Q: The target is a GAF domain-containing protein from an unclassified Flavobacterium.

Target sequence: MIKPEKHILEKERLKALESYSILDSLPEEDYQNLTMIASQICETPIAQIVFIEDERQWVKSTIGLGSADTPRDLTFCGHAINDPNNFMIVPDARNDVRFQDNPLVIGQPNIVFYAGVPLKSRQGLPLGTICVIDHKPKILSPIQIKSLKALSEQAMKLLELRLNKQELEESLISL

Starting minibinder: MREKLEMLLEGFDELDLDDPEDQRLVAQSVRAQLGPDLDPEEAAEFFKENGYDFSIEVFEAAQ

Co-folded model of the target and the binder:
């Protein structure tokens, strides 16, 4: 098993993540809808929107798996946020040196296929991923990958809107 | 290889393959899922047979 590295701009990344005040927030239907669409487009039983904090992966929305935190060292998404192509696909984790010994692969939930697209701030800092997961090997078509990238952009627009709404509400209270 | 390449053709009519970004997406998708076992000439010929004329350099750059 190969643990994910910290991002090259990790301090800046964490500061950006904190600025959105998203961690440990309540479930929101708009994010759940994007997760459901990702699952349907990629034909996978599992999809998630997650954020990578310093030591943990936190689940904002999920289909097919629970929402419990995962230690960052065990995550696929911890690798995905460092991917130079801005998406990471693992067609079969059992044949990937990074993951073949991973507890999430050799034990429950028995991950086999993973694809994840980073959720990037306007400054290009990766905060987390939208990802799809399957228990059997899979190949995604370019249009499925393009669709997942479009969903990642929509997730970031939701995050920006959420922050703007909070800032407006705070301003109105101050009047 | 060819079977995996056929799986990648799904949904190509939804792409704008005159757009360099969509061409790069195709090349990156092939590289990410087929890896160093990719033969750039075989990939370029496969797509040409299916009506998509990518230069071999698109697939070579993906390696």

A: All structures and binding outcomes here are computed predictions, not measurements.

Q: The first step is M to I at position 7, in the binder's first helix, where methionine rests against target I139. What happens?

A: Computed binding is essentially unchanged. Isoleucine also meets I139, so one hydrophobic side chain seems to stand in for the other. The starting design remains the template, the best design so far, on which each replacement is made.

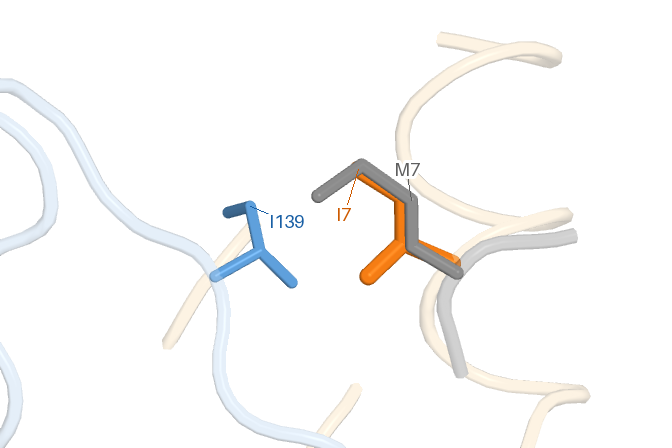
M to I at position 7 beside target I139, with the old side chain gray, the new one orange and the target blue. These views use one predicted model apiece and draw its polar contacts as dashes; the description keeps to bonds found in a majority of the models.

Q: What about Q to K at position 28? This glutamine, in the binder's second helix, lies against target F87.

A: Predicted affinity holds level, and the template stays. Lysine keeps the F87 contact and also reaches target N85, but the extra reach and positive charge bring no evident benefit.

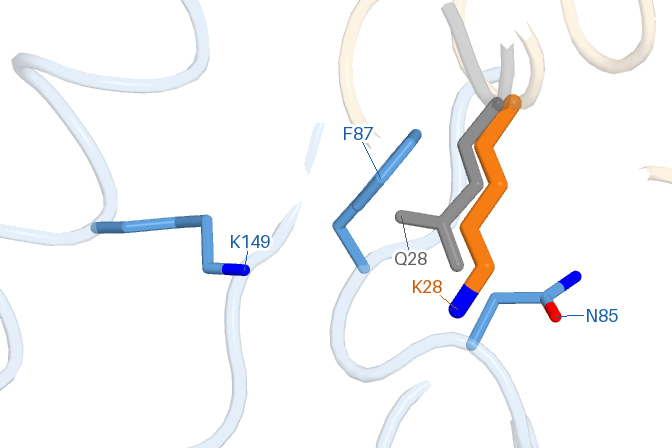
Q to K at position 28, with target N85, F87 and K149.

Q: Back at the methionine touching target I139, what does M to V at position 7 do?

A: It leaves computed binding about the same, so methionine stays. The smaller valine still touches I139, while binder L8 loses its contact with that residue, apparently at little cost.

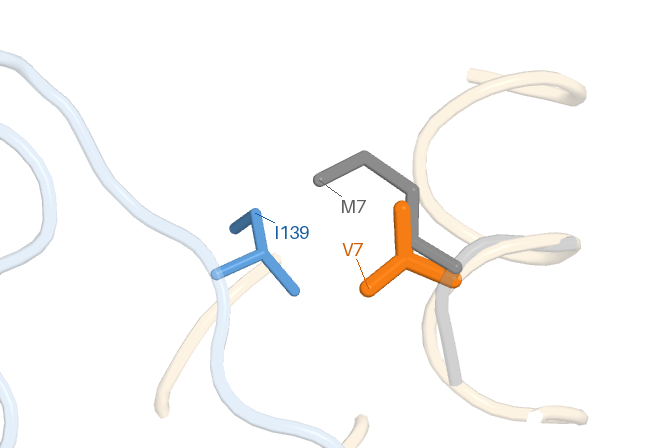
M to V at position 7, with target I139.

Q: Next is Q to Y at position 33, in the second helix. The glutamine touches target I89, P91, I139 and L140, and hydrogen bonds to the L140 backbone.

A: Predicted affinity decreases, and the template keeps glutamine. The variant has no reliable modeled placement on the target. A rigid aromatic ring may fit poorly where a slender amide reaches the backbone.

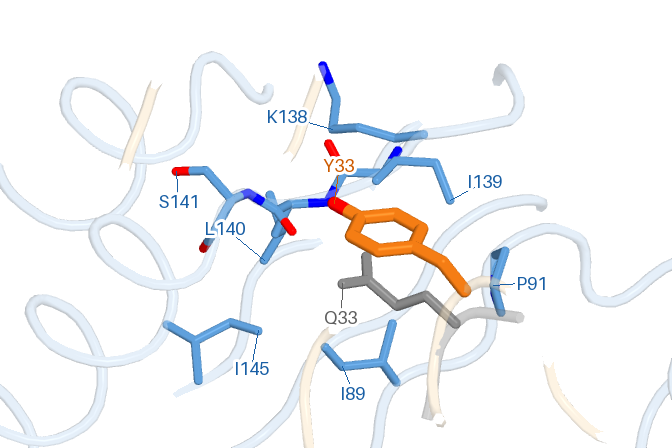
Q to Y at position 33, overlaid on the earlier design's pose, with target I89, P91, I139 and L140.

Q: And S to E at position 29? This second-helix serine only grazes target F87, P142 and I145.

A: Computed binding goes down, so the replacement is dropped. How this variant sits is uncertain, but a longer, charged side chain would plausibly be costly to bury among those nonpolar residues.

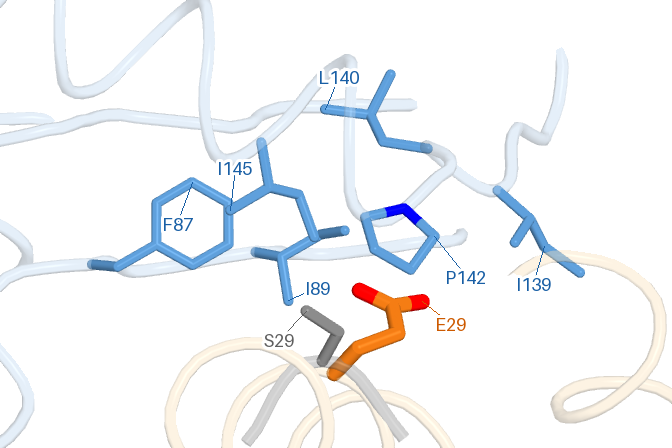
S to E at position 29, with target F87, P142 and I145.

Q: The next step pairs E to L at position 14 with S to T at position 29. The glutamate, in a binder loop, touches target I143, and the serine skims target F87, P142 and I145.

A: Predicted affinity increases, and both enter the template. Leucine lies against I143, threonine settles against P142, and binder K4 gains contact with target I139. Leucine's hydrocarbon chain and threonine's added methyl group may each suit this nonpolar surface, but their contributions cannot be separated.

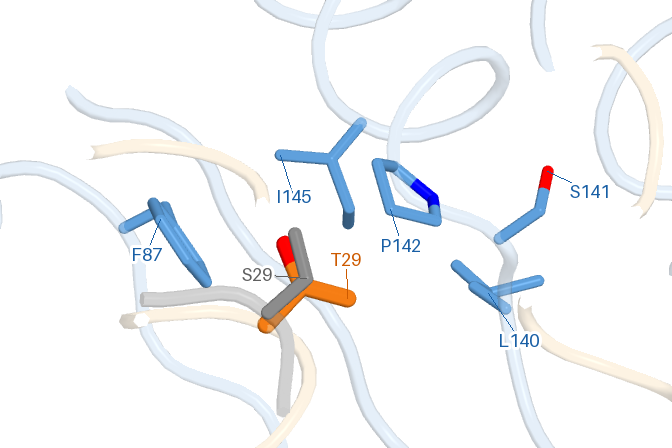
S to T at position 29, with target F87, P142 and I145.

Q: With that leucine against target I143, what comes of L to W at position 14?

A: There is no appreciable change in computed binding, and leucine stays. Tryptophan also touches I143, but binder K4 loses target I139, and binder E10 comes near the like-charged target E43. The larger ring seems to offer no net advantage.

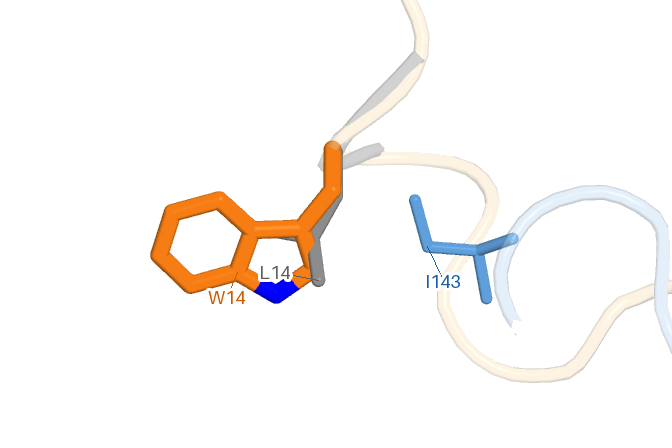
L to W at position 14, with target I143.

Q: Now G to M at position 11 comes with Q to W at position 28. The loop glycine hardly reaches target I143, while the glutamine contacts target N85 and F87.

A: Computed binding goes down sharply, and neither is kept. No dependable bound arrangement emerges. Losing glycine might strain the loop, or tryptophan might crowd the interface; either or both could be responsible.

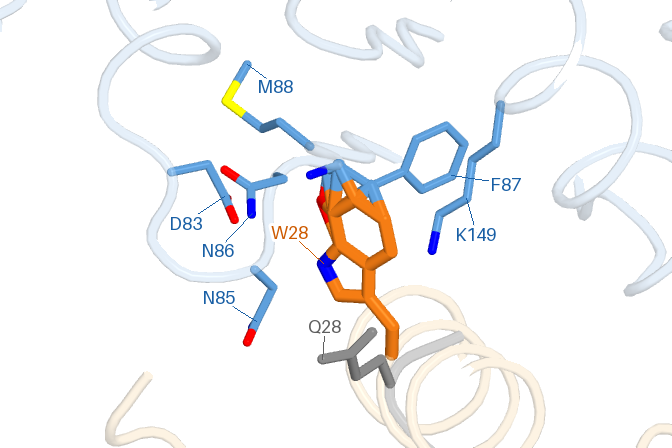
Q to W at position 28, with target D83, N85, F87 and K149.

Q: How does M to Q at position 7 fare, given the methionine's contact with target I139?

A: Predicted affinity increases, and Q7 joins the template. It still touches I139. Binder Q33 shifts its backbone hydrogen bond from target L140 to K138 and loses contact with P91 and L140. Glutamine may preserve methionine's reach while offering a tip better suited to water.

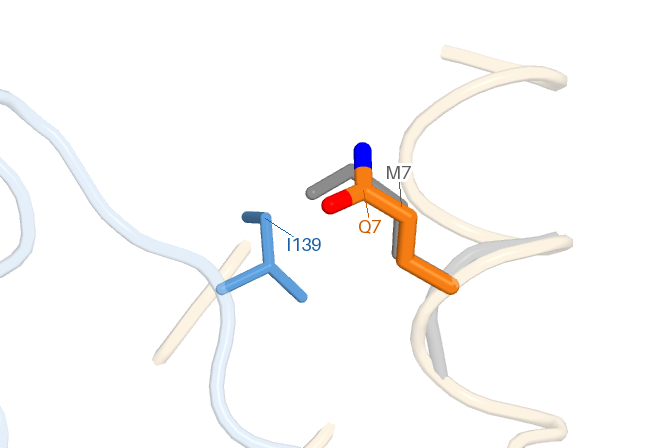
M to Q at position 7, with target I139.

Q: What about L to W at position 25? This second-helix leucine nestles among target F87, P142, I145 and K146.

A: A large decrease in predicted affinity follows, so leucine stays. The variant cannot be placed with confidence. Leucine probably fits a space too tight for tryptophan's double ring.

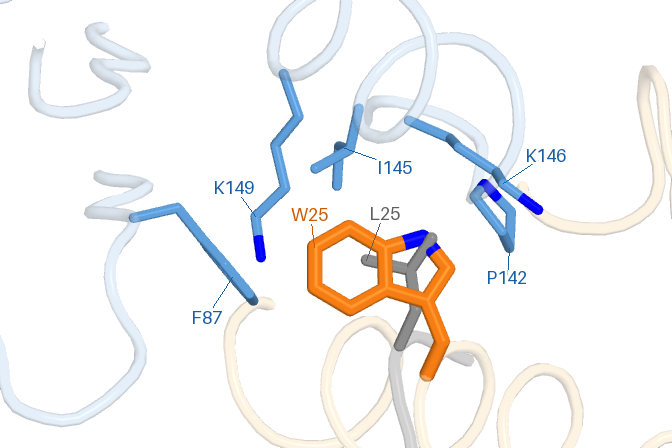
L to W at position 25, with target F87, P142, I145 and K146.

Q: Then comes Q to N at position 7, where the glutamine leans on target I139.

A: Computed binding goes down steeply, and the template retains Q7. Asparagine still touches I139, and binder Q33 regains its hydrogen bond to the target L140 backbone, so the contacts do not explain the drop. Shortness alone is an unlikely cause, since valine is tolerated. Asparagine's weak tendency to form helices may contribute.

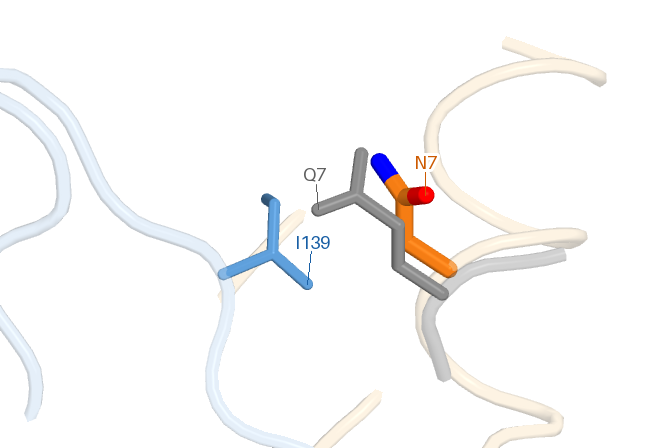
Q to N at position 7, with target I139.

Q: What does A to Q at position 32 do? The alanine, in the second helix, touches target I89.

A: Computed binding goes up, making this the template. Glutamine keeps the I89 contact and hydrogen bonds to the backbone of target F87 and I89. Alanine's methyl group cannot form such bonds, which likely accounts for the gain.

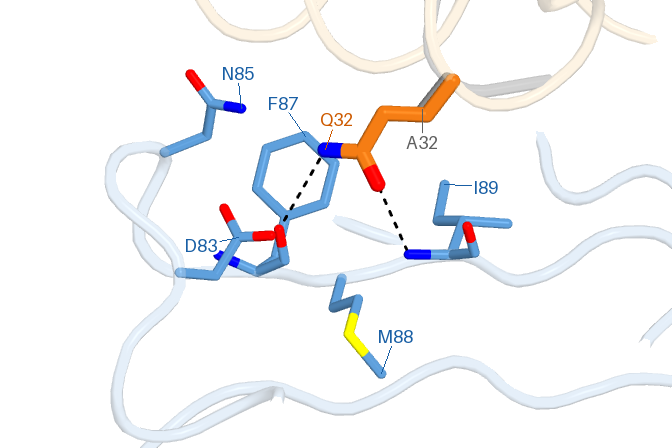
A to Q at position 32, with target F87, M88 and I89.

Q: And I to L at position 56, in the binder's fourth helix, where isoleucine has no lasting target contact?

A: Predicted affinity decreases, so isoleucine stays. Leucine makes no stable contact either. Binder Q32 stops resting against target I89, while binder Q33 regains target P91 and L140 and moves its backbone hydrogen bond from K138 to L140. The effect may be indirect, through the binder's own packing.

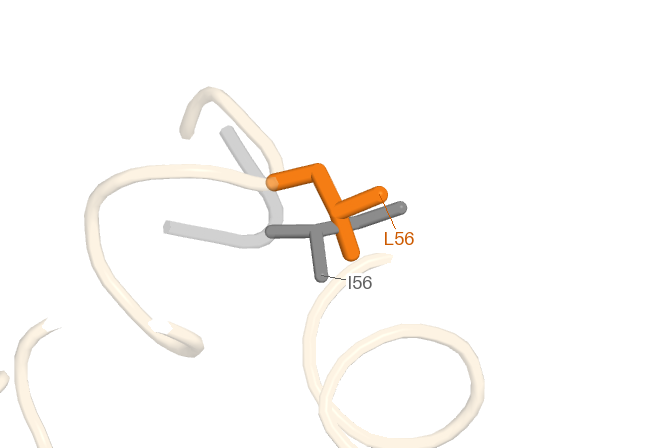
I to L at position 56, with no target residue near enough to draw.

Q: Next is D to T at position 39, a binder loop residue that also lacks persistent target contact.

A: This time predicted affinity increases, and T39 is carried forward, though it has no regular contact with the target. Binder Q33 gains target P91 and the L140 backbone hydrogen bond, while binder L8, F12 and Q32 lose their packing against target I139, P142 and I89, respectively. Similar shifts accompany the previous step's decrease, so the contacts leave this gain unexplained.

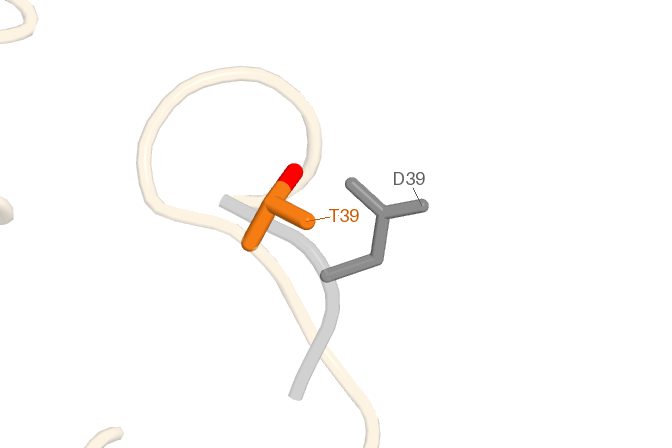
D to T at position 39, with no target residue close enough to show.

Q: What of S to D at position 55, another binder loop residue without a consistent target partner?

A: Computed binding stays about level, and the template keeps serine. Aspartate finds no partner either, suggesting that a negative charge matters little here.

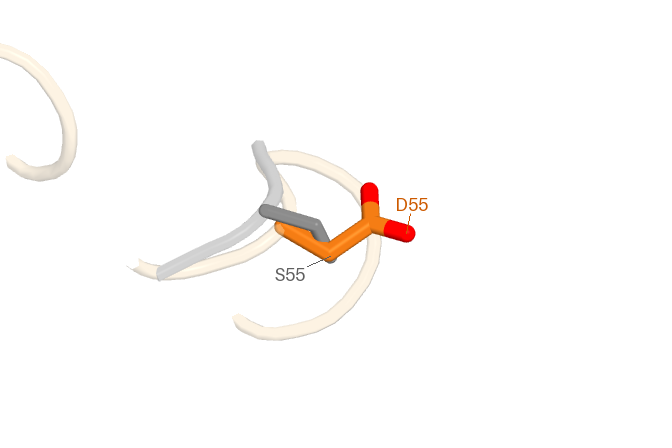
S to D at position 55, with no target residue within drawing range.

Q: How about Q to M at position 33? The glutamine now touches target I89, P91 and I139 and hydrogen bonds to the L140 backbone.

A: Predicted affinity decreases greatly, so glutamine remains. The modeled complex is too uncertain to assign contacts. Methionine is similar in size but lacks the amide, which, together with the tyrosine result, suggests that this site needs both a slim shape and hydrogen bonding.

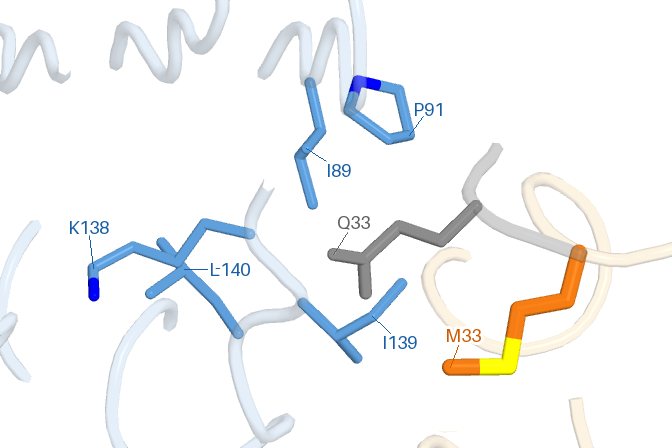
Q to M at position 33, overlaid on the earlier design's pose, with target I89, P91, I139 and L140.

Q: And D to E at position 22? This second-helix aspartate lies against target K146 and forms a salt bridge with it.

A: Computed binding is much the same, and aspartate stays. Glutamate preserves both interactions, while binder F12 gains contact with target P142 and binder L25 loses it. Either acidic side chain seems able to reach the flexible lysine.

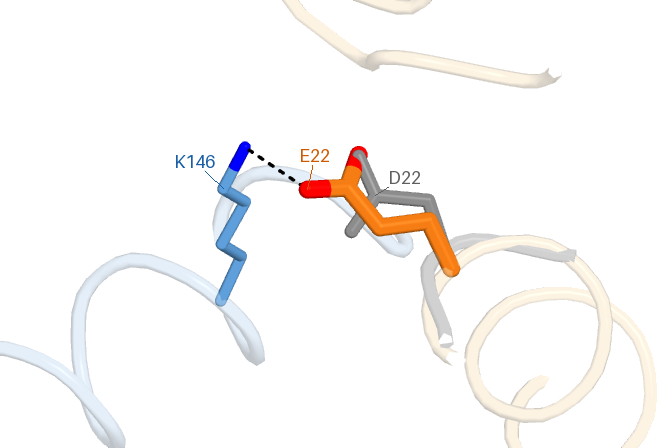
D to E at position 22, with target K146.

Q: Which design comes out best overall?

A: The current template, whose predicted affinity is far above that of the start. It carries M to Q at position 7, E to L at position 14, S to T at position 29, A to Q at position 32 and D to T at position 39.

Final sequence: MREKLEQLLEGFDLLDLDDPEDQRLVAQTVRQQLGPDLTPEEAAEFFKENGYDFSIEVFEAAQ

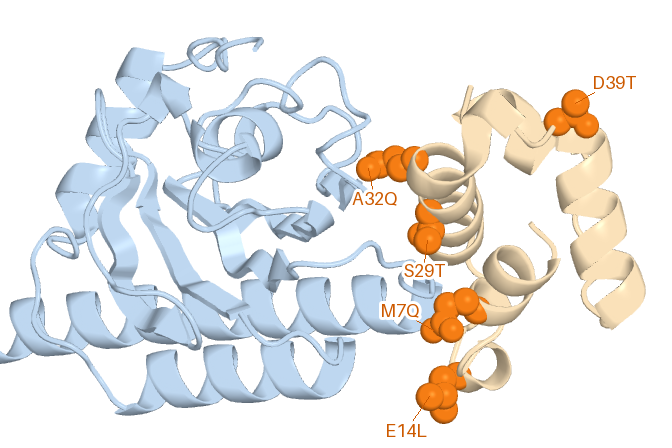
The whole final complex, with the target pale blue, the binder pale orange and side chains that differ from the start as orange spheres.

Q: What does this target want from a binder?

A: The predictions favor a helix that lays modest side chains over the nonpolar patch around target F87, P142 and I145, using binder L25, V26 and T29. Beside it, the binder's loop leucines L14 and L15 cover target I143, although L14 and T29 show a benefit only as a pair.

They also favor polar partners around that patch. Binder Q32 and Q33 hydrogen bond to the target backbone, Q28 to target N85, and E10 makes a backbone hydrogen bond with target S141. Either acidic residue at binder position 22 pairs with target K146. Against target I139, glutamine does best among the residues tried at position 7. Away from the interface, binder T39 and I56 are preferred for unclear reasons.

In the binder, the predictions argue against tryptophan at position 25, glutamate at 29, tyrosine or methionine at 33, asparagine at 7, and methionine at 11 combined with tryptophan at 28.